Mutating a minibinder against an HxlR family transcriptional regulator

The site on this HxlR family transcriptional regulator from Paenibacillus posed a mixed chemical problem. Arginines lay among prolines, valines and aromatic rings, so a binder had to cover nonpolar surface while accommodating charged groups that are costly to take out of water.

Target sequence: MTTAKSSNNYIPKTPLTIECNVEKTLEVLGGKWAFLVLRELFDGTQRFGALQRKITNVSPRALTSTLRHLEEHGVLERHVFPTVPVTVEYSLTPKGEDLHQILKEMKLWSAKWT

Starting minibinder, 82 residues: SKTLQEKVYELLEKHGFEEIIDYFLDFVNAYYYYRYDEGDDDDDDDDDLTPDDLLNFFKRLYKHRILNPSDYREFKEIIKEQ

In silico complex, binder last:
Amino acid sequence: MTTAKSSNNYIPKTPLTIECNVEKTLEVLGGKWAFLVLRELFDGTQRFGALQRKITNVSPRALTSTLRHLEEHGVLERHVFPTVPVTVEYSLTPKGEDLHQILKEMKLWSAKWT
Amino acid sequence: SKTLQEKVYELLEKHGFEEIIDYFLDFVNAYYYYRYDEGDDDDDDDDDLTPDDLLNFFKRLYKHRILNPSDYREFKEIIKEQ
């Protein structure tokens, strides 16, 4: 009897894999501003001031905290350029780009069911 | 109850210093980015830049000829009144 790969959705087994993986994703997306930051970066590399202007009511401290959180999870990169004065830009990693499809599906679900 | 950071931002806007505004916001980003680990226990602390931090920022703009002498003097005077 093979049970792992086939069949209907009811296989009475521990839900070890789904709960662990989803919690890790929620840690990445946690916080008030993370979604809005990602949304802007899907359009490409952004200077810090551009993000601050585009995300209504975010303080520079809260925005920096959010960007640092996403950077620590490998979702985006902070680029410091040796201009005078220096300039700071942010862009998504491949890991961060993969979140685009996930957030798109969440938006579709919300449009259908809310 | 505006912070010194907000007062400086508004003054830059009044002068129409659009490129300097972005340089200022990059500086503010670096300020919070590097102080994150040092101030973890004081999250309720006011996160204002100090007058010295701001004076050093504007001095650099002046040294690199991004800010002329009269504007540098004006910002310096306003910051020192804090």

All structures and binding effects here were computed, not measured, and could be mistaken. Each round mutated the best design so far, called the template. Mutated residues always belong to the binder, and the partners they touched to the target.

1. The first round combined Q5N, N29H, Y36E and F57Y. N29, on helix 2, lay against target F48 and hydrogen-bonded to T64, R78 and Y90, while loop residue Y36 leaned on R68. According to the model, the set likely diminished binding. H29 made broader contact but lost the R78 bond, and E36 only grazed R68. Either loss could have mattered; N5 and Y57 hardly reached the target.

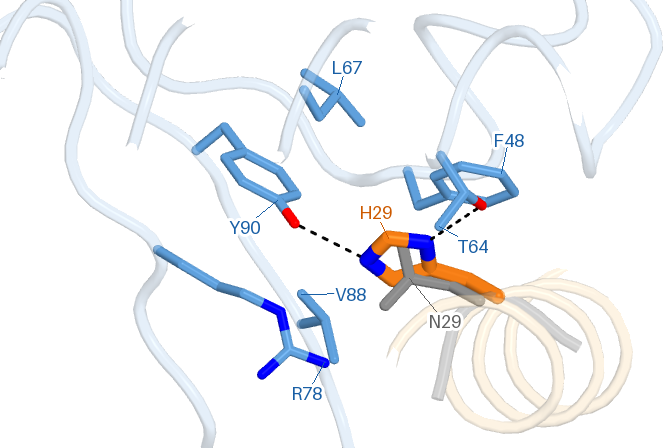
N29H, with the old side chain gray, the new one orange, and target residues including F48, R78 and Y90 blue. Here and below, any dashes link polar atoms that lie close in one sampled model; the description keeps to bonds found in a majority of the models.

2. N29H came next with Y36F and D37E; in the loop, D37 had formed a salt bridge with target R68. The variant was predicted to roughly match the template, which was retained. E37 kept the bridge and F36 spread across T64, S65 and R68, perhaps offsetting the loss of the bond from position 29 to R78 and of binder D26's hold on target V88.

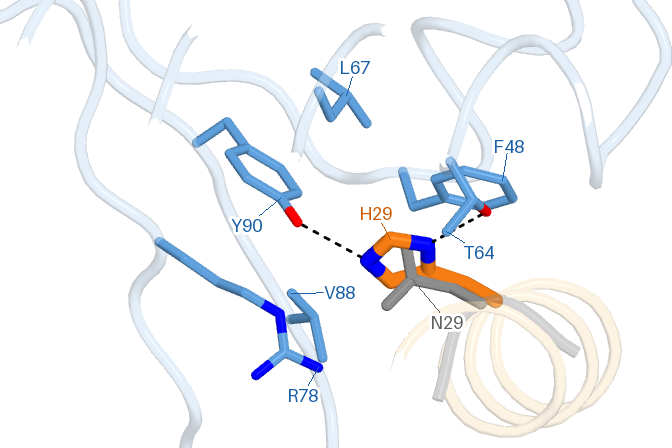
N29H among target F48, T64, R78, V88 and Y90.

3. E18K, A30I, D42P and R60F changed residues with little or no contact: A30 just reached target R78, and D42 brushed R61. The modelled complex was more stable, and this became the template. I30 settled against target V86 and V88, and F60, on helix 3, against V84 and P85. Covering that nonpolar stretch probably supplied the gain, though neither mutation was tested alone. K18 and P42 made no lasting contact.

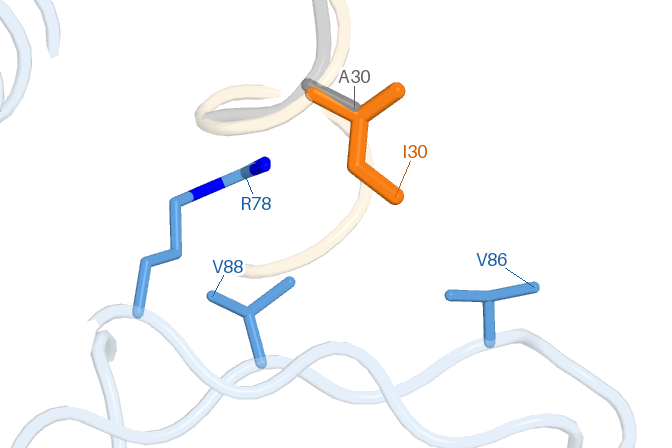
A30I beside target R78, V86 and V88.

4. D26E, Y33W and D41F followed. On helix 2, D26 had paired with target R47 and bonded to the V88 backbone, while Y33 lay against R68 and R78 and bonded to E71. This binder was predicted to bind more weakly. E26 kept the aspartate's contacts, and F41 had no steady partner. The tryptophan touched more residues, but the E71 bond disappeared, as did binder N29's bond to R78, suggesting that bulk was a poor exchange for polar fit.

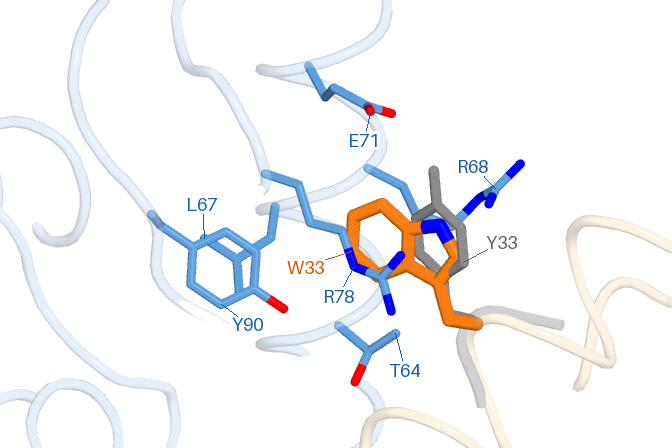
Y33W with target L67, R68, E71 and R78.

5. D22S, L25V and Y33K all fell on helix 2. D22 had bridged to target R53, L25 had covered F48 and G49, and Y33 had bonded to E71. Predicted affinity was far lower. No reliable bound arrangement emerged, so the cause was uncertain, but removing an acid and adding a lysine plausibly suited this arginine-rich surface badly.

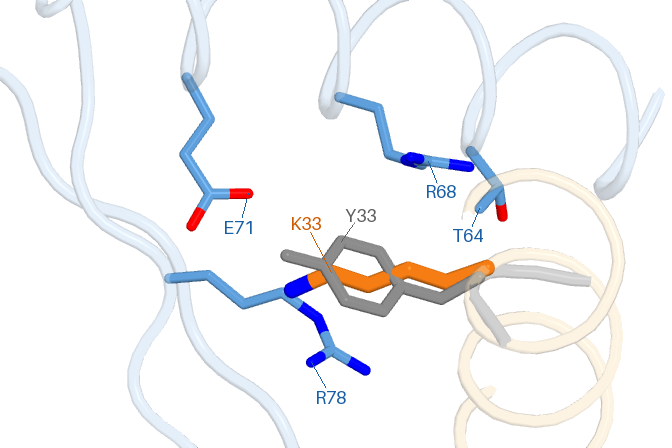
Y33K, laid onto the earlier design's pose, near target T64, R68, E71 and R78.

6. V28L was joined by Y36F and D37E. V28, on helix 2, rested on target P60, while Y36 and D37 by now only skimmed R68. The model indicated likely enhanced binding, and all three were carried forward. L28 stayed on P60; F36 covered R61, T64 and S65 and bonded to R68 through its backbone; E37 had no steady partner. Binder N29, Y32 and Y33 also gained contacts, suggesting a closer fit along the helix.

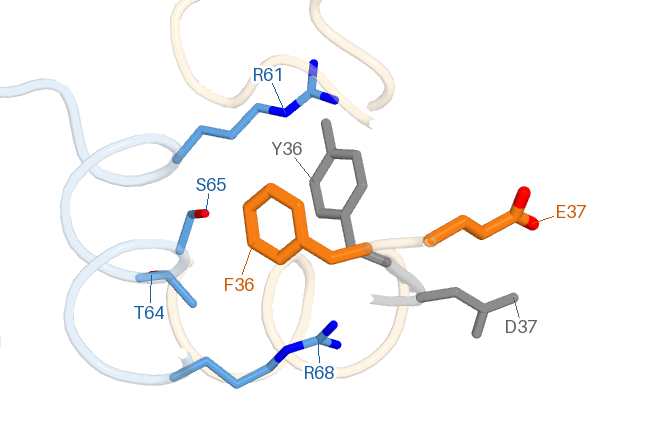
Y36F and D37E with target R61, T64, S65 and R68.

7. The new template received N29H, D45E and E74K. Only N29 had steady contacts, touching target F48 and V88 and bonding to R78 and Y90. The variant underperformed the template in the prediction. H29 bonded to T64 in place of R78, and binder D26 lost its hold on V88, so the ring may have disturbed its neighbour. The other two stayed clear of the target.

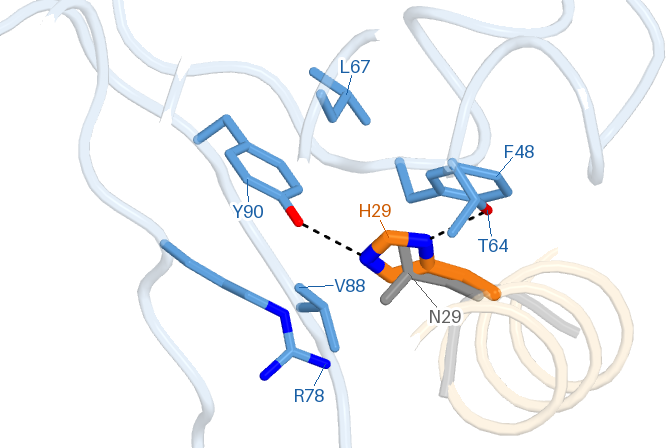
N29H beside target T64, R78, V88 and Y90.

8. I21G and H64N accompanied N29H. I21 had grazed target R53, H64 on helix 3 had touched V84, and N29 had bonded to R78 and Y90. The computed complex was less stable. N64 still met V84, but H29 brought the same losses as in round 7, and binder K18 now sat near target R53. Charge repulsion, or a glycine loosening helix 2, may have contributed.

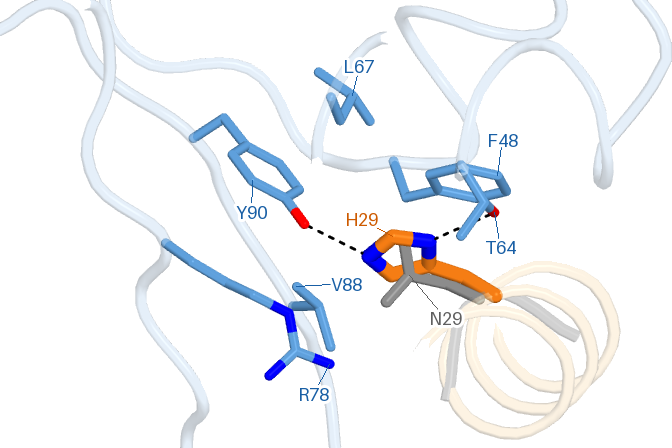
N29H with target F48, R78, V88 and Y90.

9. N29R, I30R, Y32F and F60L altered residues that had met, respectively, target R78 and Y90; V86 and V88; P60, R61 and T64; and V84 and P85. The binder was expected to bind far more weakly, and could not be placed with confidence. New arginines facing R78 and a pair of valines were the likeliest trouble.

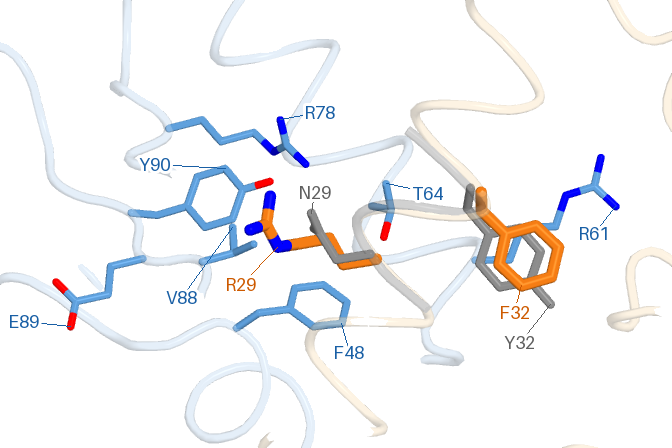
N29R and Y32F, laid onto the earlier design's pose, near target F48, R61, R78 and Y90.

10. This round made Y33R, D43S, D46S and L61K. Y33 had bonded to target E71, the D46 backbone to R61, and L61 on helix 3 had covered P85; D43 was marginal. Computed affinity fell sharply. R33 formed a salt bridge with E71 but sat close to R68 and R78, and K61 scarcely reached P85. Repulsion and lost nonpolar contact probably outweighed the new bridge.

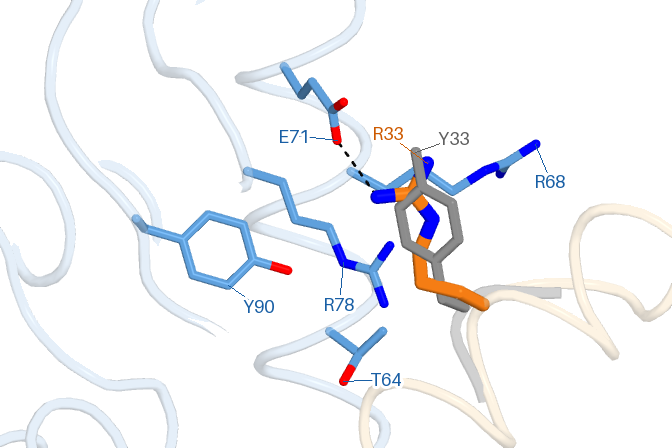
Y33R among target R68, E71 and R78.

11. D26A, L28M, Y33L and D46Y replaced partners of target R47, P60, E71 and R61, respectively. By the model's account, binding was likely much diminished. M28 and Y46 preserved the earlier contacts, but A26 gave up the R47 bridge and V88 bond, L33 lost the E71 bond, and binder N29 released R78. Losing these polar links together seemed the main cost.

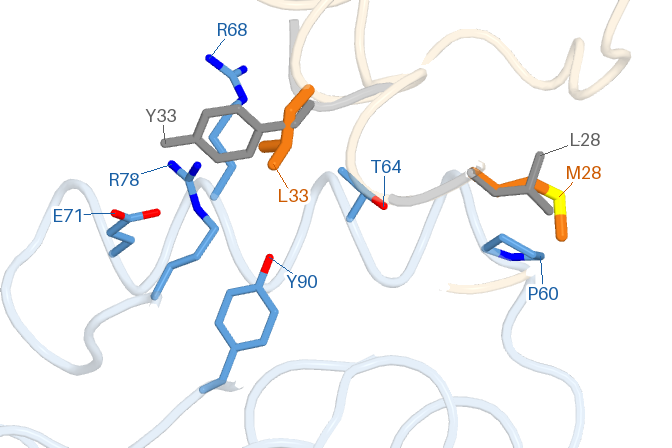
Y33L and L28M with target P60, R68, E71 and R78.

12. L25I, D43G and F60D came next. L25 had lain on target F48 and G49, and F60 on V84 and P85, while D43 made only glancing contact. The prediction put this variant far below the template. I25 kept its partners, whereas D60 had none, consistent with a carboxylate being unsuited to that nonpolar loop. Binder D26 also lost its bond to V88.

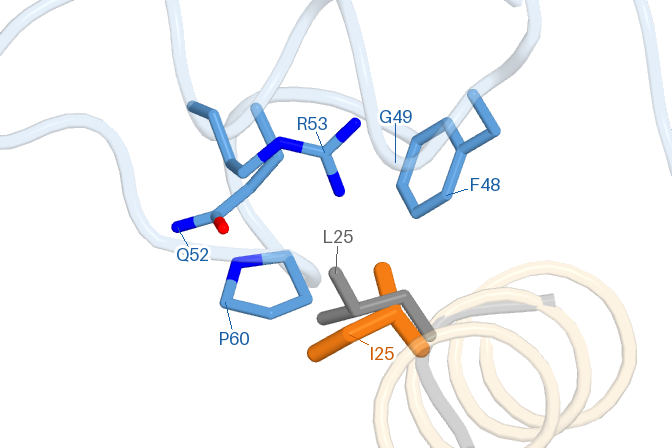
L25I beside target F48, G49, Q52 and R53.

13. D26N, L28M and F36V changed the acid paired with target R47, the leucine on P60, and the ring over R61, T64 and S65. The complex was predicted to be less stable. N26 bonded to the V86 backbone instead of V88 and had no salt bridge. V36 kept S65 and its backbone bond to R68, and M28 remained on P60. Lost charge and reduced coverage were both plausible causes.

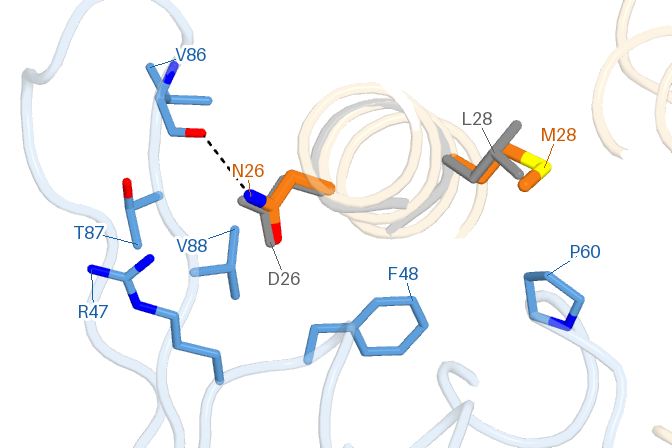
D26N and L28M near target R47, P60, V86 and V88.

14. N29H was tried with Y31F and H64N. N29 had bonded to target R78 and Y90, H64 had touched V84, and Y31 had no regular partner. The binder was predicted to bind about as strongly as before, and the template stood. N64 kept V84, and H29 again traded R78 for T64. Binder D26 retained its V88 bond, though that alone could not explain the tie, since the bond had also survived round 1.

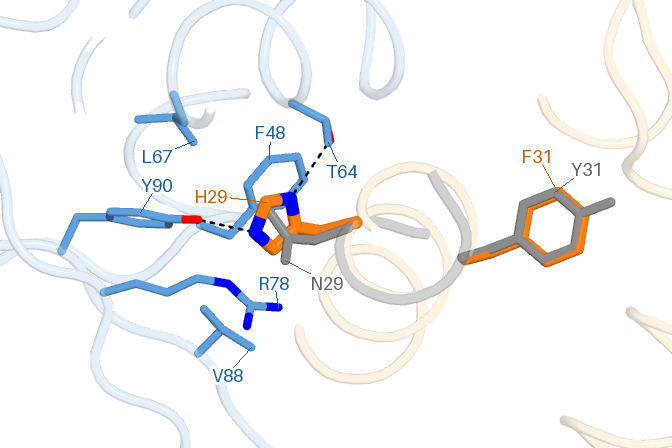
N29H and Y31F with target F48, T64, R78 and Y90.

15. D26S, L28D and Y32Q replaced the partner of target R47 and two helix 2 residues resting on P60. Modelled affinity was much lower, and no dependable complex was found. Presumably it hurt to remove a salt bridge while offering the proline polar groups, but there were no contacts to confirm this.

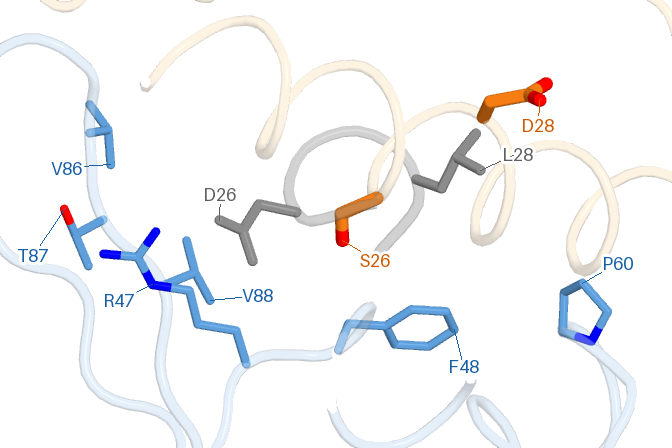
D26S and L28D near target R47, P60 and V88.

16. Y23I, D26S, N29S and D44Y were made together. Y23 had touched target P85, D26 had held R47 and V88, N29 had bonded to R78 and Y90, and D44 had brushed R61. The model suggested a large loss of binding and left the binder's position unresolved. Two serines may have been too short to maintain the central polar network.

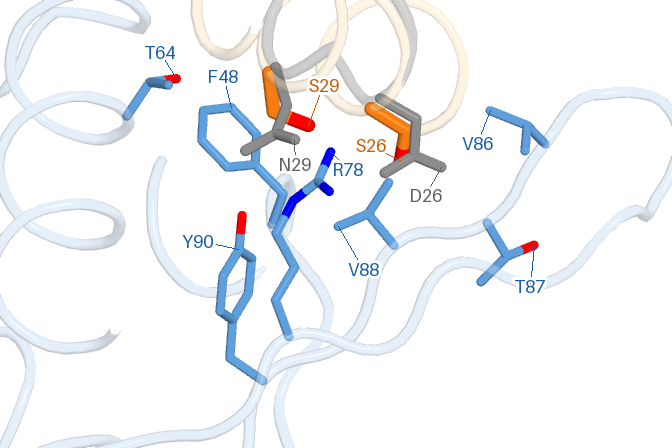
N29S and D26S with target F48, R78, V88 and Y90.

17. N29H was combined with Y32F and D40E. N29 had bonded to target R78 and Y90, Y32 had covered P60, R61 and T64, and D40 had grazed R61. The variant fell short of the template in the prediction. F32 kept the tyrosine's partners and E40 had none. Suspicion therefore fell on H29, with the R78 bond and binder D26's hold on V88 again missing.

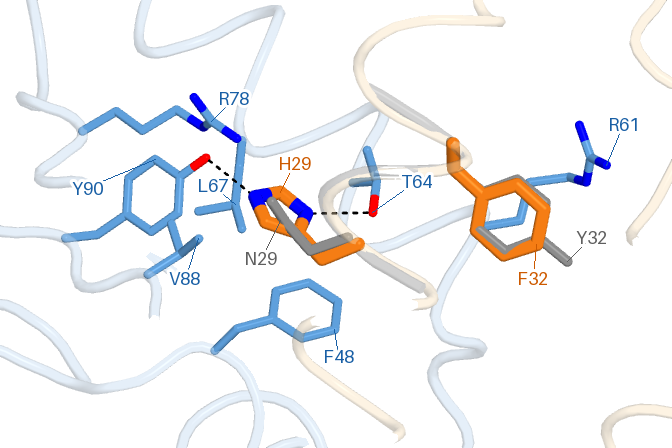
N29H and Y32F beside target R61, T64, R78 and Y90.

18. D26T, D44Q and D48Y removed three acids, of which only D26, at target R47, T87 and V88, was firmly engaged. The computed complex was far less stable. T26 still touched V88 but made neither the salt bridge nor the backbone bond, while Q44 and Y48 remained peripheral. That pointed to position 26, although reduced overall negative charge may also have counted.

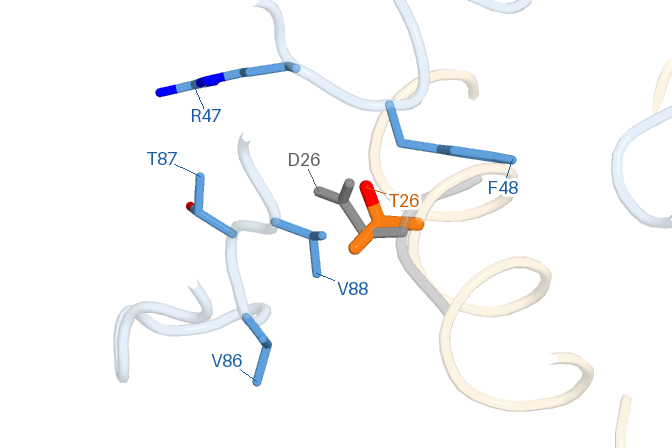
D26T with target R47, T87 and V88.

19. N29F, F36G and P42D changed the asparagine bonded to target R78 and Y90, the ring over R61, T64 and S65, and a loop proline that had come to rest on S65. The binder was predicted to bind much more weakly, with no trustworthy placement. Crowding at position 29 and the missing side chain at 36 were reasonable, unconfirmed explanations.

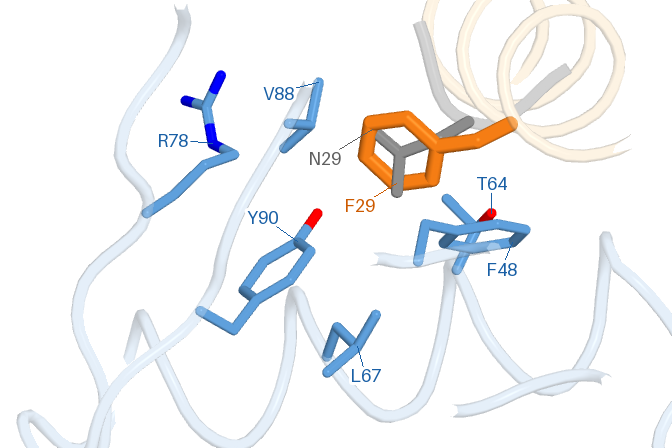
N29F among target F48, T64, R78 and Y90.

The best design was the template from round 6, carrying E18K, V28L, A30I, Y36F, D37E, D42P and R60F. It was predicted to bind better than the start, with a confidently modelled interface.

Final sequence: SKTLQEKVYELLEKHGFKEIIDYFLDFLNIYYYYRFEEGDDPDDDDDDLTPDDLLNFFKFLYKHRILNPSDYREFKEIIKEQ

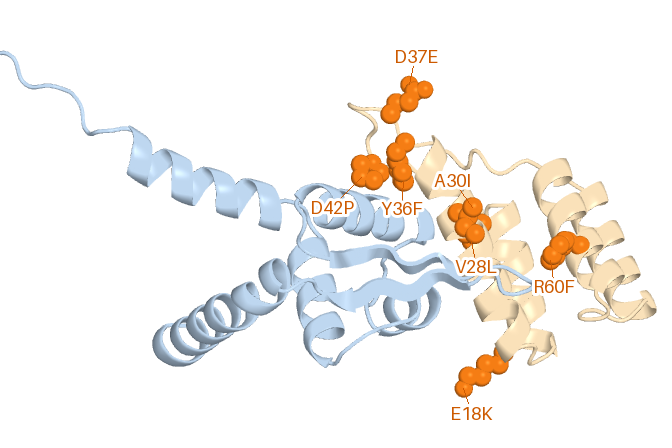
The final complex, with the target pale blue, the binder pale orange, and side chains differing from the start as orange spheres.

The predictions favored a polar centre on binder helix 2. D26 paired with target R47 and the V88 backbone, N29 bonded to R78 and Y90, and Y33 reached E71 while lying against R68 and R78, with D22 bridging to R53 nearby. Every set that replaced D26 or Y33 fared worse, and those with histidine at 29 at best tied.

Around that centre they favored nonpolar coverage: binder L25 on target F48 and G49, L28 and Y32 on P60, I30 on V86 and V88, F60 and L61 on the V84–P85 loop, and F36 across R61, T64 and S65. Since mutations always came in groups, these individual preferences remained inferences. The predictions argued against positive charge beside the target's arginines, charged groups on its valines and prolines, a small residue at binder position 36, and extra bulk gained at the expense of the central hydrogen bonds.